User: The target is an Asp23 family protein (cell envelope-related function) from Actinocatenispora rupis.

Target sequence: MDVMTDPNVAARVLARICRLAAARVPGVAAVTSVAVDPTGVSPRPPGAAVRLDVQVDGTVSAPDAAAAVRAAVRDELARAGFRTTWVDVTVTVLGYPRPR

Starting nanobody: QVQLQESGGGSVQAGGSLRLSCVASGSVDVILHADWYRQAPGKQRELVAGITLGGGTRYGDFVKGRFTISRDNAKNTVYLQMDSLKPEDTAVYYCAAYLLFPSDSQGDYWGHGTQVTVSS

Predicted starting complex, target first:
Amino acid sequence: MDVMTDPNVAARVLARICRLAAARVPGVAAVTSVAVDPTGVSPRPPGAAVRLDVQVDGTVSAPDAAAAVRAAVRDELARAGFRTTWVDVTVTVLGYPRPR
Amino acid sequence: QVQLQESGGGSVQAGGSLRLSCVASGSVDVILHADWYRQAPGKQRELVAGITLGGGTRYGDFVKGRFTISRDNAKNTVYLQMDSLKPEDTAVYYCAAYLLFPSDSQGDYWGHGTQVTVSS
């Protein structure tokens, strides 16, 4: 099955790599949702819009975490040949950091 | 174990054609990006062609429309169609790919190369 001829398969692959990229960002405790909308195949290269919900553990500020997640996702999409239309990151800060 | 295996190289007269194949063996889910590089003796390795998951292609300046990269995702295979070959195209051709596995791991891999020889 060709990834580019089945938009559901393409969106799922992109969501997987975006989730992985976001999860590697320091301070991100969880990636609770990822939605990718491949936004147009013309002009080339194709674009993608991404929404992510992440939880952060309070060891990194929410704005810094959001910026780092946006950068990681943008880089990962570029490696897959997608131009990033926009990345919207919603951050939930977990309460006080729990003892580990 | 994951391997990239090139095939389709060989000897051909100038003006001829060859089709190279690069097969990603093992449990590969998706080829996210793939490139062909070449290296002639005494020269640096150079990009020949690349193809992305998004369908974008790129070519080294020397290609000048003579080569075409394509992919067959069902077979985890990338192709390089080489037409109007010149003696200057003589080199070892390497496949490189960025792969996604069912386990959600990712990595960059290189093949061992295939020789292309173009005689006058």
């Amino acid at each position: 099955m060709d990834v580019m001829t089945d938009p559901n398969v393409a969106a799922r692959v992109l969501a997987r790599i975006c989730r992985l990229a976001a999860a590697r960002v320091p301070g991100v405790a969880a990636v609770t949702s990822v939605a990718v909308d491949p936004t147009g195949v013309s002009p080339r290269p194709p674009g993608a819009a991404v929404r992510l919900d992440v939880q952060v553990d309070g060891t990194v500020s929410a704005p810094d975490a959001a910026a780092a997640v946006r950068a990681a996702v943008r880089d990962e999409l570029a490696r897959a040949g997608f131009r990033t239309t926009w990345v919207d990151v919603t951050v939930t800060v977990l309460g006080y950091p729990r003892p580990r | 174990q994951v391997q990239l295996q090139e095939s389709g190289g060989g000897s051909v007269q100038a003006g001829g054609s060859l089709r190279l194949s690069c097969v990603a063996s093992g449990s590969v889910d998706v080829i996210l990006h793939a490139d062909w590089y070449r290296q002639a003796p005494g020269k640096q390795r150079e990009l020949v062609a690349g193809i992305t998951l998004g369908g974008g292609t790129r070519y080294g300046d020397f290609v000048k429309g003579r080569f075409t990269i394509s992919r067959d995702n069902a077979k985890n295979t990338v192709y390089l169609q080489m037409d109007s070959l010149k003696p200057e195209d003589t080199a070892v051709y390497y496949c490189a790919a960025y792969l996604l596995f069912p386990s959600d791991s990712q990595g960059d891999y290189w093949g061992h190369g295939t020789q292309v020889t173009v005689s006058s």

Every structure and outcome here is a prediction, with no binding measurement behind it.

What does L100M+D104S do to the nanobody?

Expert: L100M+D104S ranks far lower than the starting design. Originally, the binder's Leu100 in CDR3 rests against the target's Arg16 and Ile17, while Asp104 forms a salt bridge with that arginine and touches target Leu20. The mutant has no reliable pose. Serine gives up the charge and methionine is more flexible than leucine, so either edit could be responsible.

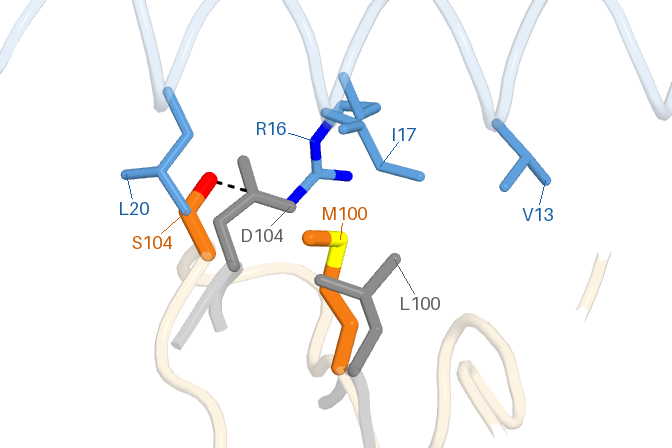
L100M+D104S is shown near target Arg16, Ile17 and Leu20, with old side chains gray, new ones orange and target residues blue. Throughout, dashed lines are the polar contacts of just the one model drawn; the text follows the consensus of the predictions, so the two can differ.

User: How does D29N+V30L fare?

Expert: D29N+V30L is predicted to weaken binding greatly, so the starting design remains the current lead. In its CDR1, Asp29 pairs with target Arg16 and Val30 lies against target Val13. The mutant cannot be placed with confidence. Asparagine removes a charge and leucine adds bulk, which together may spoil the fit against this helix.

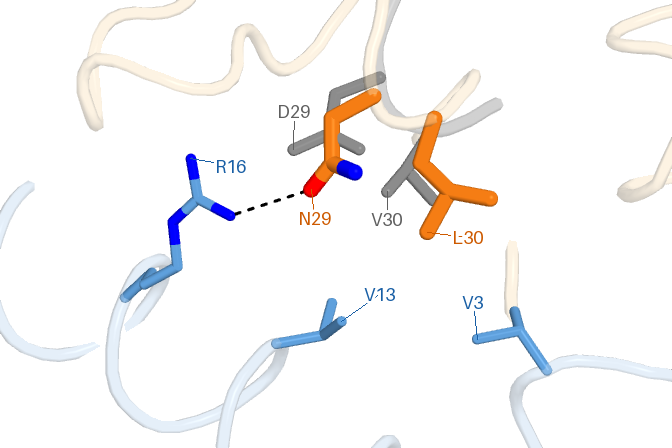
D29N+V30L is shown with target Val3, Val13 and Arg16.

User: What about H33S+G54V+L100W?

Expert: H33S+G54V+L100W comes out far behind in the prediction. In the current lead, His33 grazes target Arg79, Gly54 in CDR2 makes a backbone hydrogen bond with target Ala80, and Leu100 covers target Arg16 and Ile17. No dependable complex emerges. Valine and tryptophan may crowd their sites, but the three edits cannot be separated.

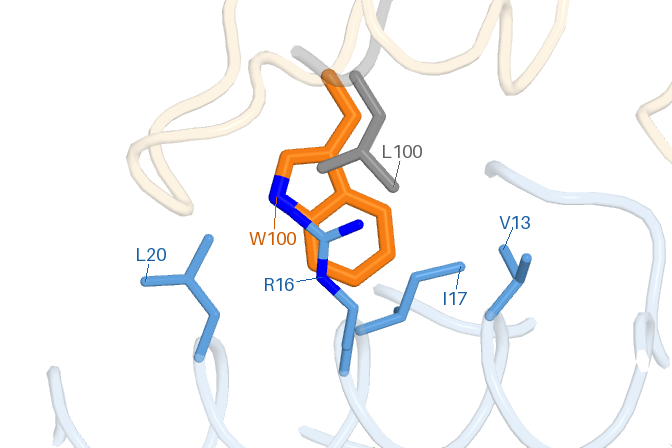
L100W is shown among target Val13, Arg16, Ile17 and Leu20.

User: And L53R+Q106W?

Expert: L53R+Q106W is predicted to be strongly deleterious. The binder's Leu53 in CDR2 nestles against target Val3 and Phe82, while Gln106 in CDR3 touches target Leu20 and hydrogen-bonds to Glu76. The mutant's placement is uncertain. Plausibly, arginine brings a charge into a greasy patch, and tryptophan is too large to stand in for glutamine.

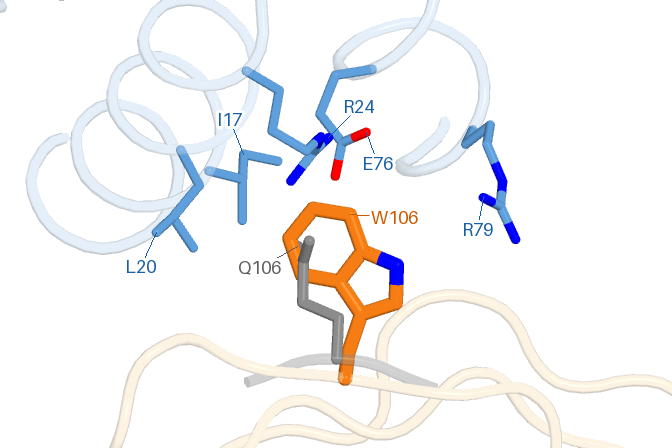
Q106W is overlaid on the earlier design's pose, near target Leu20, Arg24 and Glu76.

User: What happens with G54A+F101L?

Expert: G54A+F101L ranks higher and becomes the current lead. The binder's Ala54 keeps the backbone bond to target Ala80 and now also fits against Pro46, Gly81 and Phe82. In CDR3, Leu101 makes the same backbone hydrogen bond to target Arg16 that phenylalanine did. Elsewhere, binder Thr52 gains packing with target Ala80, and binder Tyr98 with target Glu76. The added methyl group may fill a small hollow, although neither edit is tested alone.

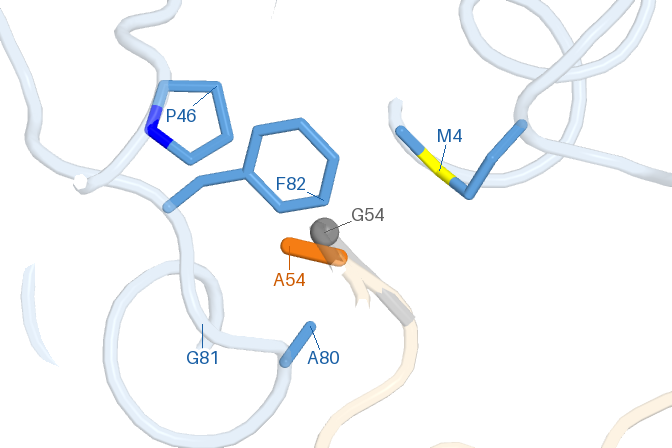
G54A is shown beside target Pro46, Ala80, Gly81 and Phe82.

User: How does D29Y+V30A+G56I compare?

Expert: D29Y+V30A+G56I ranks lower than the current lead. The binder's Tyr29 lies against target Val13 and Arg16 but gives up aspartate's salt bridge. Ala30 still reaches target Val13, and position 56 in CDR2 swaps a marginal contact with target Arg44 for one with Gly81. Among other shifts, binder Pro102 gains a backbone bond to target Arg16, while framework Asn73 loses its hydrogen bond to target Asp2. The new contacts apparently fail to repay the lost ones.

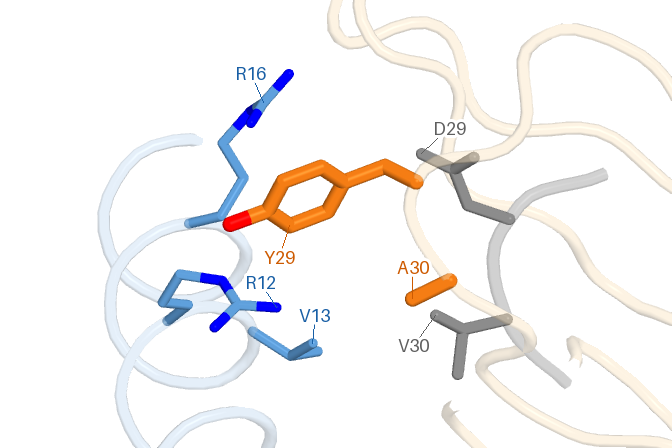
D29Y+V30A is shown with target Arg12, Val13 and Arg16.

User: What is predicted for L32N+G56S?

Expert: L32N+G56S is predicted to weaken binding sharply. The binder's Leu32 in CDR1 sits against target Ile17, whereas Asn32 only skims Ile17, Arg79 and Ala80. Position 56 stays peripheral. Binder Tyr98 also loses its hold on target Glu76, and new salt bridges to target Arg12 and Arg19 do not compensate. This suggests that Ile17 needs a hydrophobic partner.

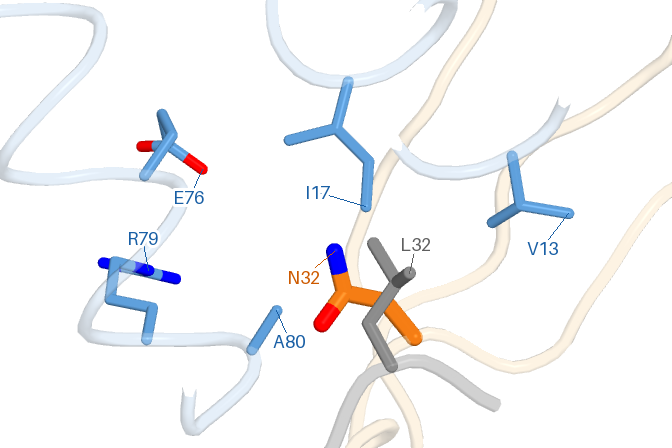
L32N is shown near target Ile17, Arg79 and Ala80.

User: What does L53G+A54F do?

Expert: L53G+A54F falls far behind in the prediction, with no trustworthy pose. In the current lead, Leu53 contacts target Val3, Ala80 and Phe82, and Ala54 tucks against target Pro46, Gly81 and Phe82. Glycine removes a hydrophobic side chain, while phenylalanine may overfill the neighboring space. Either could disturb the backbone bonds that both positions make with target Ala80.

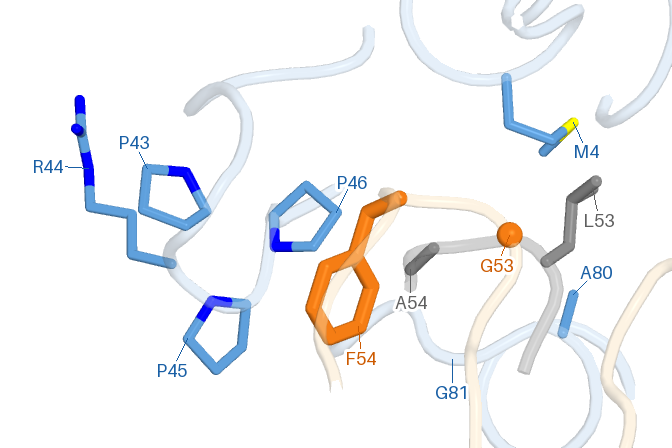
L53G+A54F is shown with target Pro43, Arg44, Pro45, Pro46, Ala80 and Gly81.

User: And A54I+L100V?

Expert: A54I+L100V ranks far lower. The binder's Ala54 sits close to target Pro46 and Phe82, where a branched isoleucine may not fit. Valine is shorter than the binder's Leu100 and may fall short of target Arg16 and Ile17. Both explanations are inferences, since the mutant has no well-defined placement.

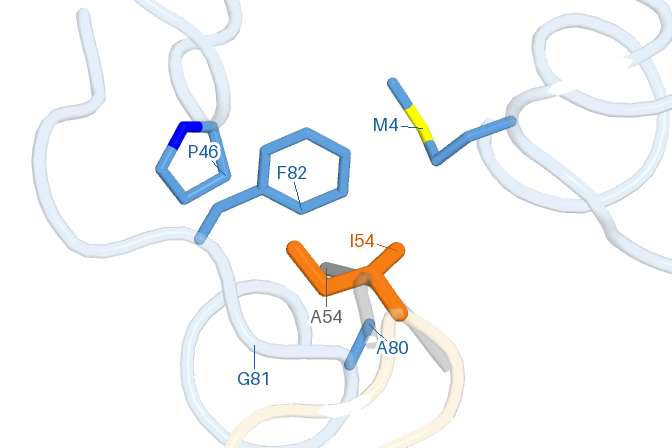
A54I is shown beside target Met4, Pro46, Ala80, Gly81 and Phe82.

User: How about A54M+L101S+D104N?

Expert: A54M+L101S+D104N is predicted to be highly deleterious and yields no reliable complex. The binder's Leu101 bonds to target Arg16 through its backbone, which serine could in principle preserve. Likelier causes are the long methionine in Ala54's small niche and the neutral asparagine, which cannot reproduce Asp104's salt bridge to target Arg16.

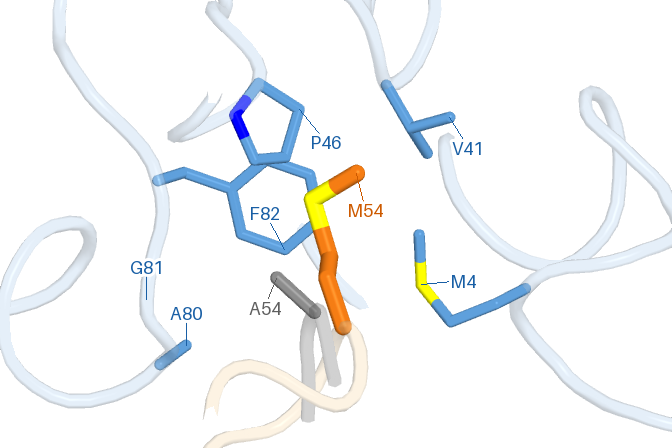
A54M is overlaid on the earlier design's pose, near target Val41, Pro46 and Phe82.

User: What comes of L32E+Q106Y?

Expert: L32E+Q106Y comes out far behind in the prediction, and its pose is unresolved. Replacing the binder's Leu32 would put a carboxylate against hydrophobic target Ile17, probably at a cost in shedding water. Tyrosine may also fit poorly where binder Gln106 meets target Leu20 and Glu76.

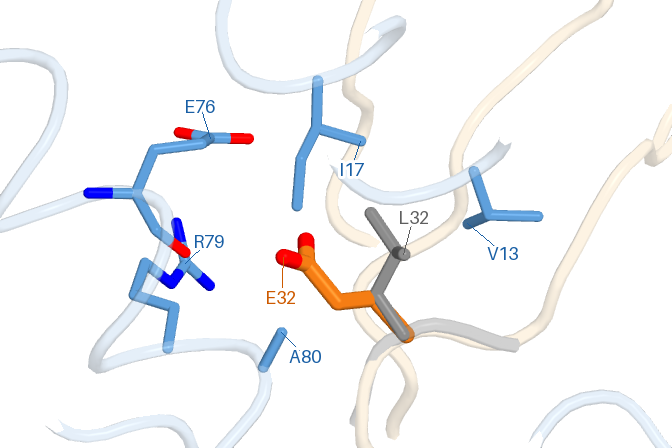
L32E is overlaid on the earlier design's pose, near target Val13, Ile17 and Ala80.

User: Where does H33W+T52L rank?

Expert: H33W+T52L ranks far lower. The binder's Trp33 presses against target Arg79 and Ala80, where histidine only brushed Arg79. Leu52 keeps threonine's contact with target Gly81 but loses the one with Ala80. Meanwhile, binder Tyr98 loses its hydrogen bond to target Glu76 and its packing against Glu76 and Arg79. The tryptophan may be gaining its contacts by displacing a more useful neighbor.

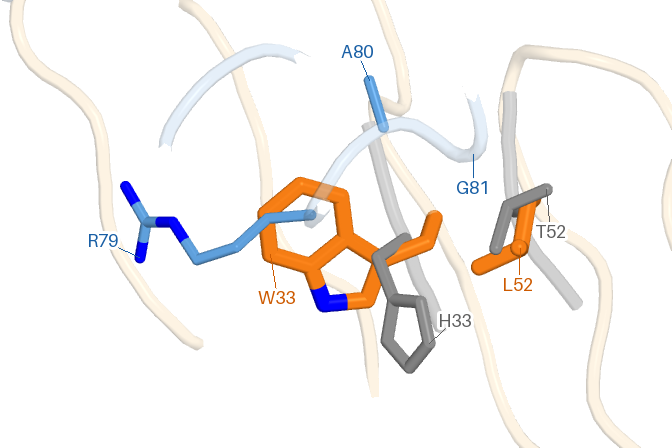
H33W+T52L is shown with target Arg79, Ala80 and Gly81.

User: What about H33E+Y98R?

Expert: H33E+Y98R is predicted to strengthen binding, and this mutant becomes the current lead. In CDR3, Arg98 replaces tyrosine's hydrogen bond to target Glu76 with a salt bridge, though it also sits near the like-charged target Arg79. Binder Glu33 only grazes Arg79, as histidine did, but its negative charge may ease that repulsion. The pair of edits seems to outweigh the loss of tyrosine's packing and of binder Gln106's hydrogen bond to Glu76.

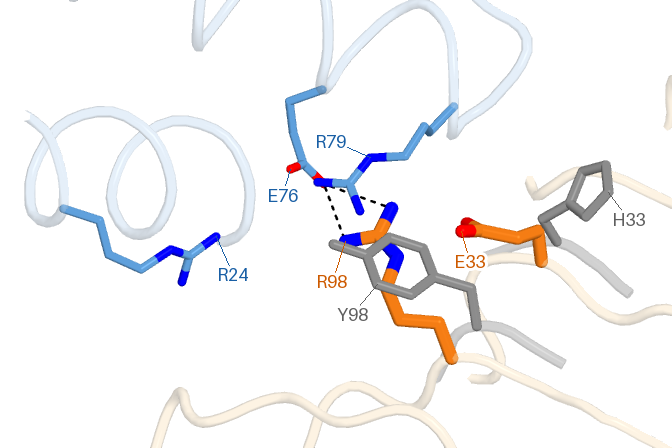
H33E+Y98R is shown near target Arg24, Glu76 and Arg79.

User: How does T52D+G55K+L100P fare?

Expert: T52D+G55K+L100P is predicted to be severely deleterious. In the current lead, Thr52 rests on target Ala80 and Gly81, Gly55 hardly reaches target Met1, and Leu100 lies over target Arg16 and Ile17. The mutant has no convincing pose. It adds charges to CDR2, and proline could both remove packing and bend CDR3, so the cause is unclear.

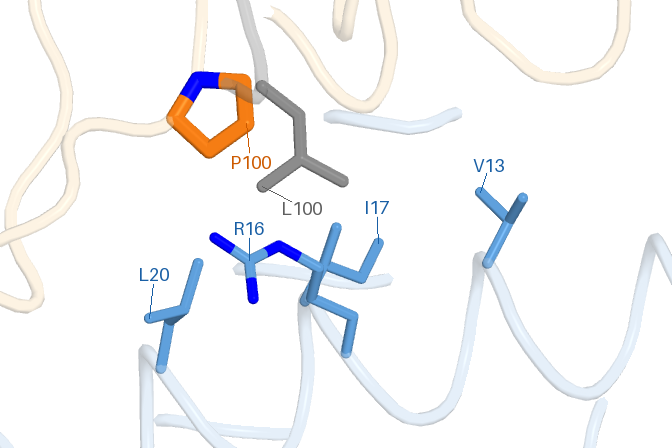
L100P is shown among target Val13, Arg16, Ile17 and Leu20.

User: What does L53F+S105Y change?

Expert: L53F+S105Y is predicted to be neutral, so the current lead stays. There, Leu53 contacts only target Ala80. Phe53 keeps that contact and its backbone bond, and extends to target Val3, Ala10, Val13, Leu14 and Phe82. Position 105 in CDR3 has no lasting contact as either residue. Binder Asp104 gains packing with target Leu20, but binder Leu100 slips off target Ile17. The contacts do not clearly explain why the broader packing brings no gain.

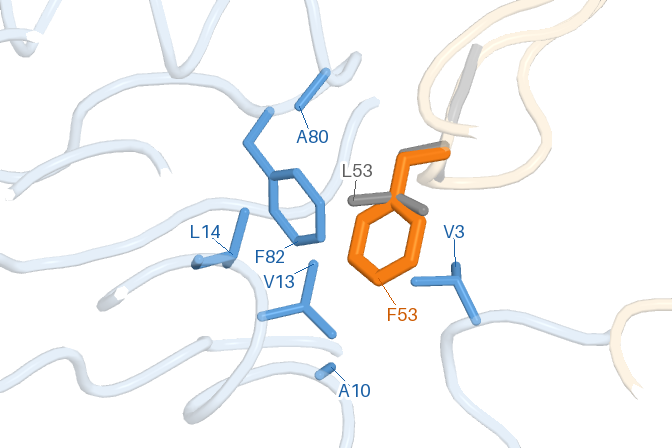
L53F is shown with target Val3, Ala10, Val13, Leu14, Ala80 and Phe82.

User: And E33K+R98H+P102I?

Expert: E33K+R98H+P102I ranks far lower. The binder's His98 touches and hydrogen-bonds to target Arg79, but the salt bridge to Glu76 is gone. Lys33 puts a positive charge at the edge of target Arg79, and position 102 remains marginal at target Arg16. Binder Gln106 and Asp108 regain polar contacts with target Glu76 and Arg79, while binder Leu100 loses target Ile17. Poorer charge matching at positions 33 and 98 is a plausible cause.

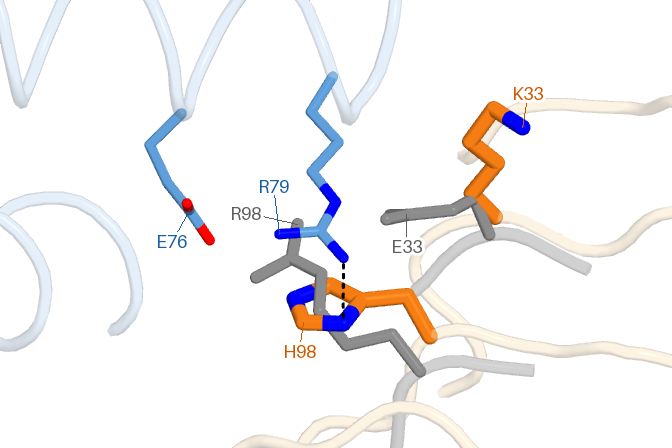
E33K+R98H is shown beside target Glu76 and Arg79.

User: What happens with L53F+S103P+D108N?

Expert: L53F+S103P+D108N comes out ahead in the prediction and becomes the current lead. The binder's Phe53 keeps leucine's contacts with target Ala80 and adds Ala10, Val13, Leu14 and Phe82. In CDR3, Pro103 makes a backbone hydrogen bond to target Arg16, where serine had no stable contact. Position 108 has no persistent partner before or after. Since L53F brought no gain alongside S105Y, proline may contribute by shaping the loop, but no edit is isolated.

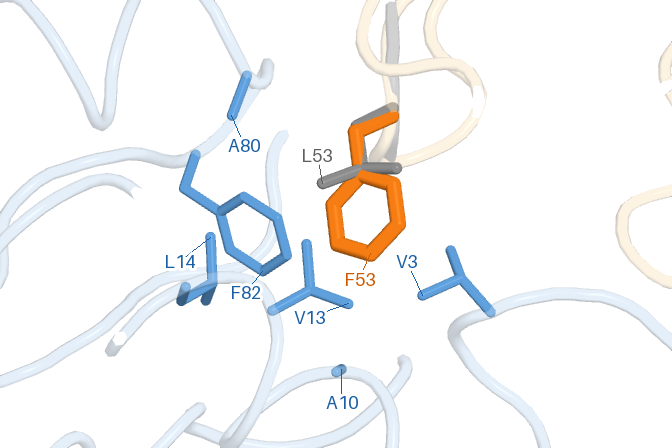
L53F is shown among target Ala10, Val13, Leu14, Ala80 and Phe82.

User: How does F53N+D104E compare?

Expert: F53N+D104E is predicted to weaken binding greatly, and the mutant cannot be reliably positioned. A small, polar asparagine is unlikely to cover the hydrophobic patch under binder Phe53. Glutamate keeps the charge of binder Asp104, but its extra length may upset the salt bridge with target Arg16.

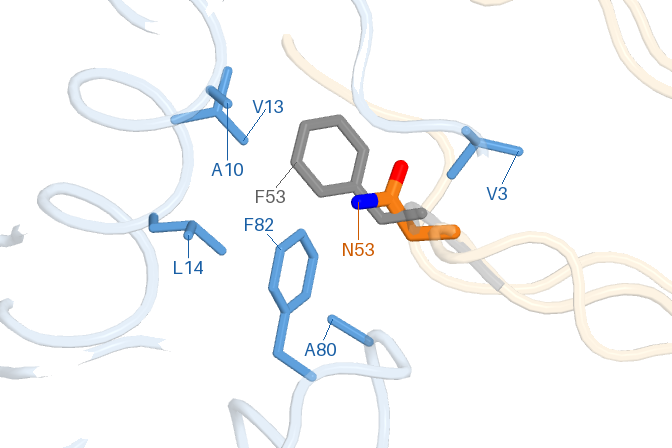
F53N is shown with target Ala10, Val13, Leu14, Ala80 and Phe82.

User: Which design ranks highest overall?

Expert: The best design carries H33E+L53F+G54A+Y98R+F101L+S103P+D108N and ranks far higher than the start, with a confidently predicted interface.

Its sequence is: QVQLQESGGGSVQAGGSLRLSCVASGSVDVILEADWYRQAPGKQRELVAGITFAGGTRYGDFVKGRFTISRDNAKNTVYLQMDSLKPEDTAVYYCAARLLLPPDSQGNYWGHGTQVTVSS

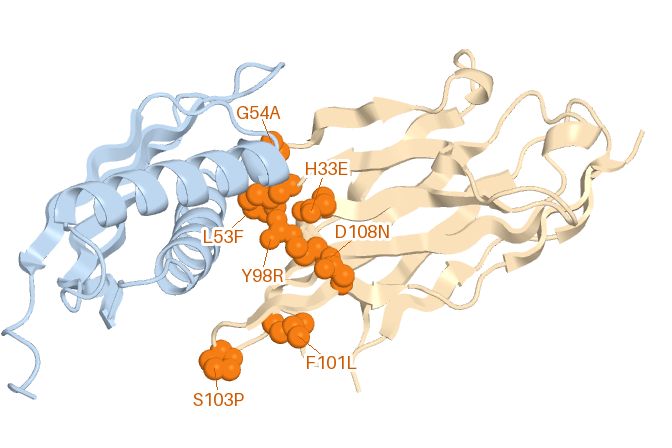
The whole final complex is shown with the target pale blue, the binder pale orange and the side chains that differ from the start as orange spheres.

User: What does this target want from a binder?

Expert: The predictions favor a hydrophobic center flanked by matched charges, though every edit came in combination, so single-position preferences are inferred. In CDR2, they favor a large hydrophobic residue at 53, such as phenylalanine against target Ala10, Val13, Leu14 and Phe82, and a small alanine at 54, with both backbones bonded to target Ala80. Binder Val30 covers target Val13, and leucines at 32 and 100 cover target Ile17.

Target Arg16 is best served by binder aspartates at 29 and 104, plus backbone bonds from 101 and 103. Near target Glu76 and Arg79, the favored binder pair is Arg98 with Glu33, while binder Gln106 rests on target Leu20.

On the binder, the predictions argue against polar or charged residues at 32 and 53, anything larger than alanine at 54, tryptophan or lysine at 33, aromatics at 106, and replacing Asp29, Leu100 or Asp104.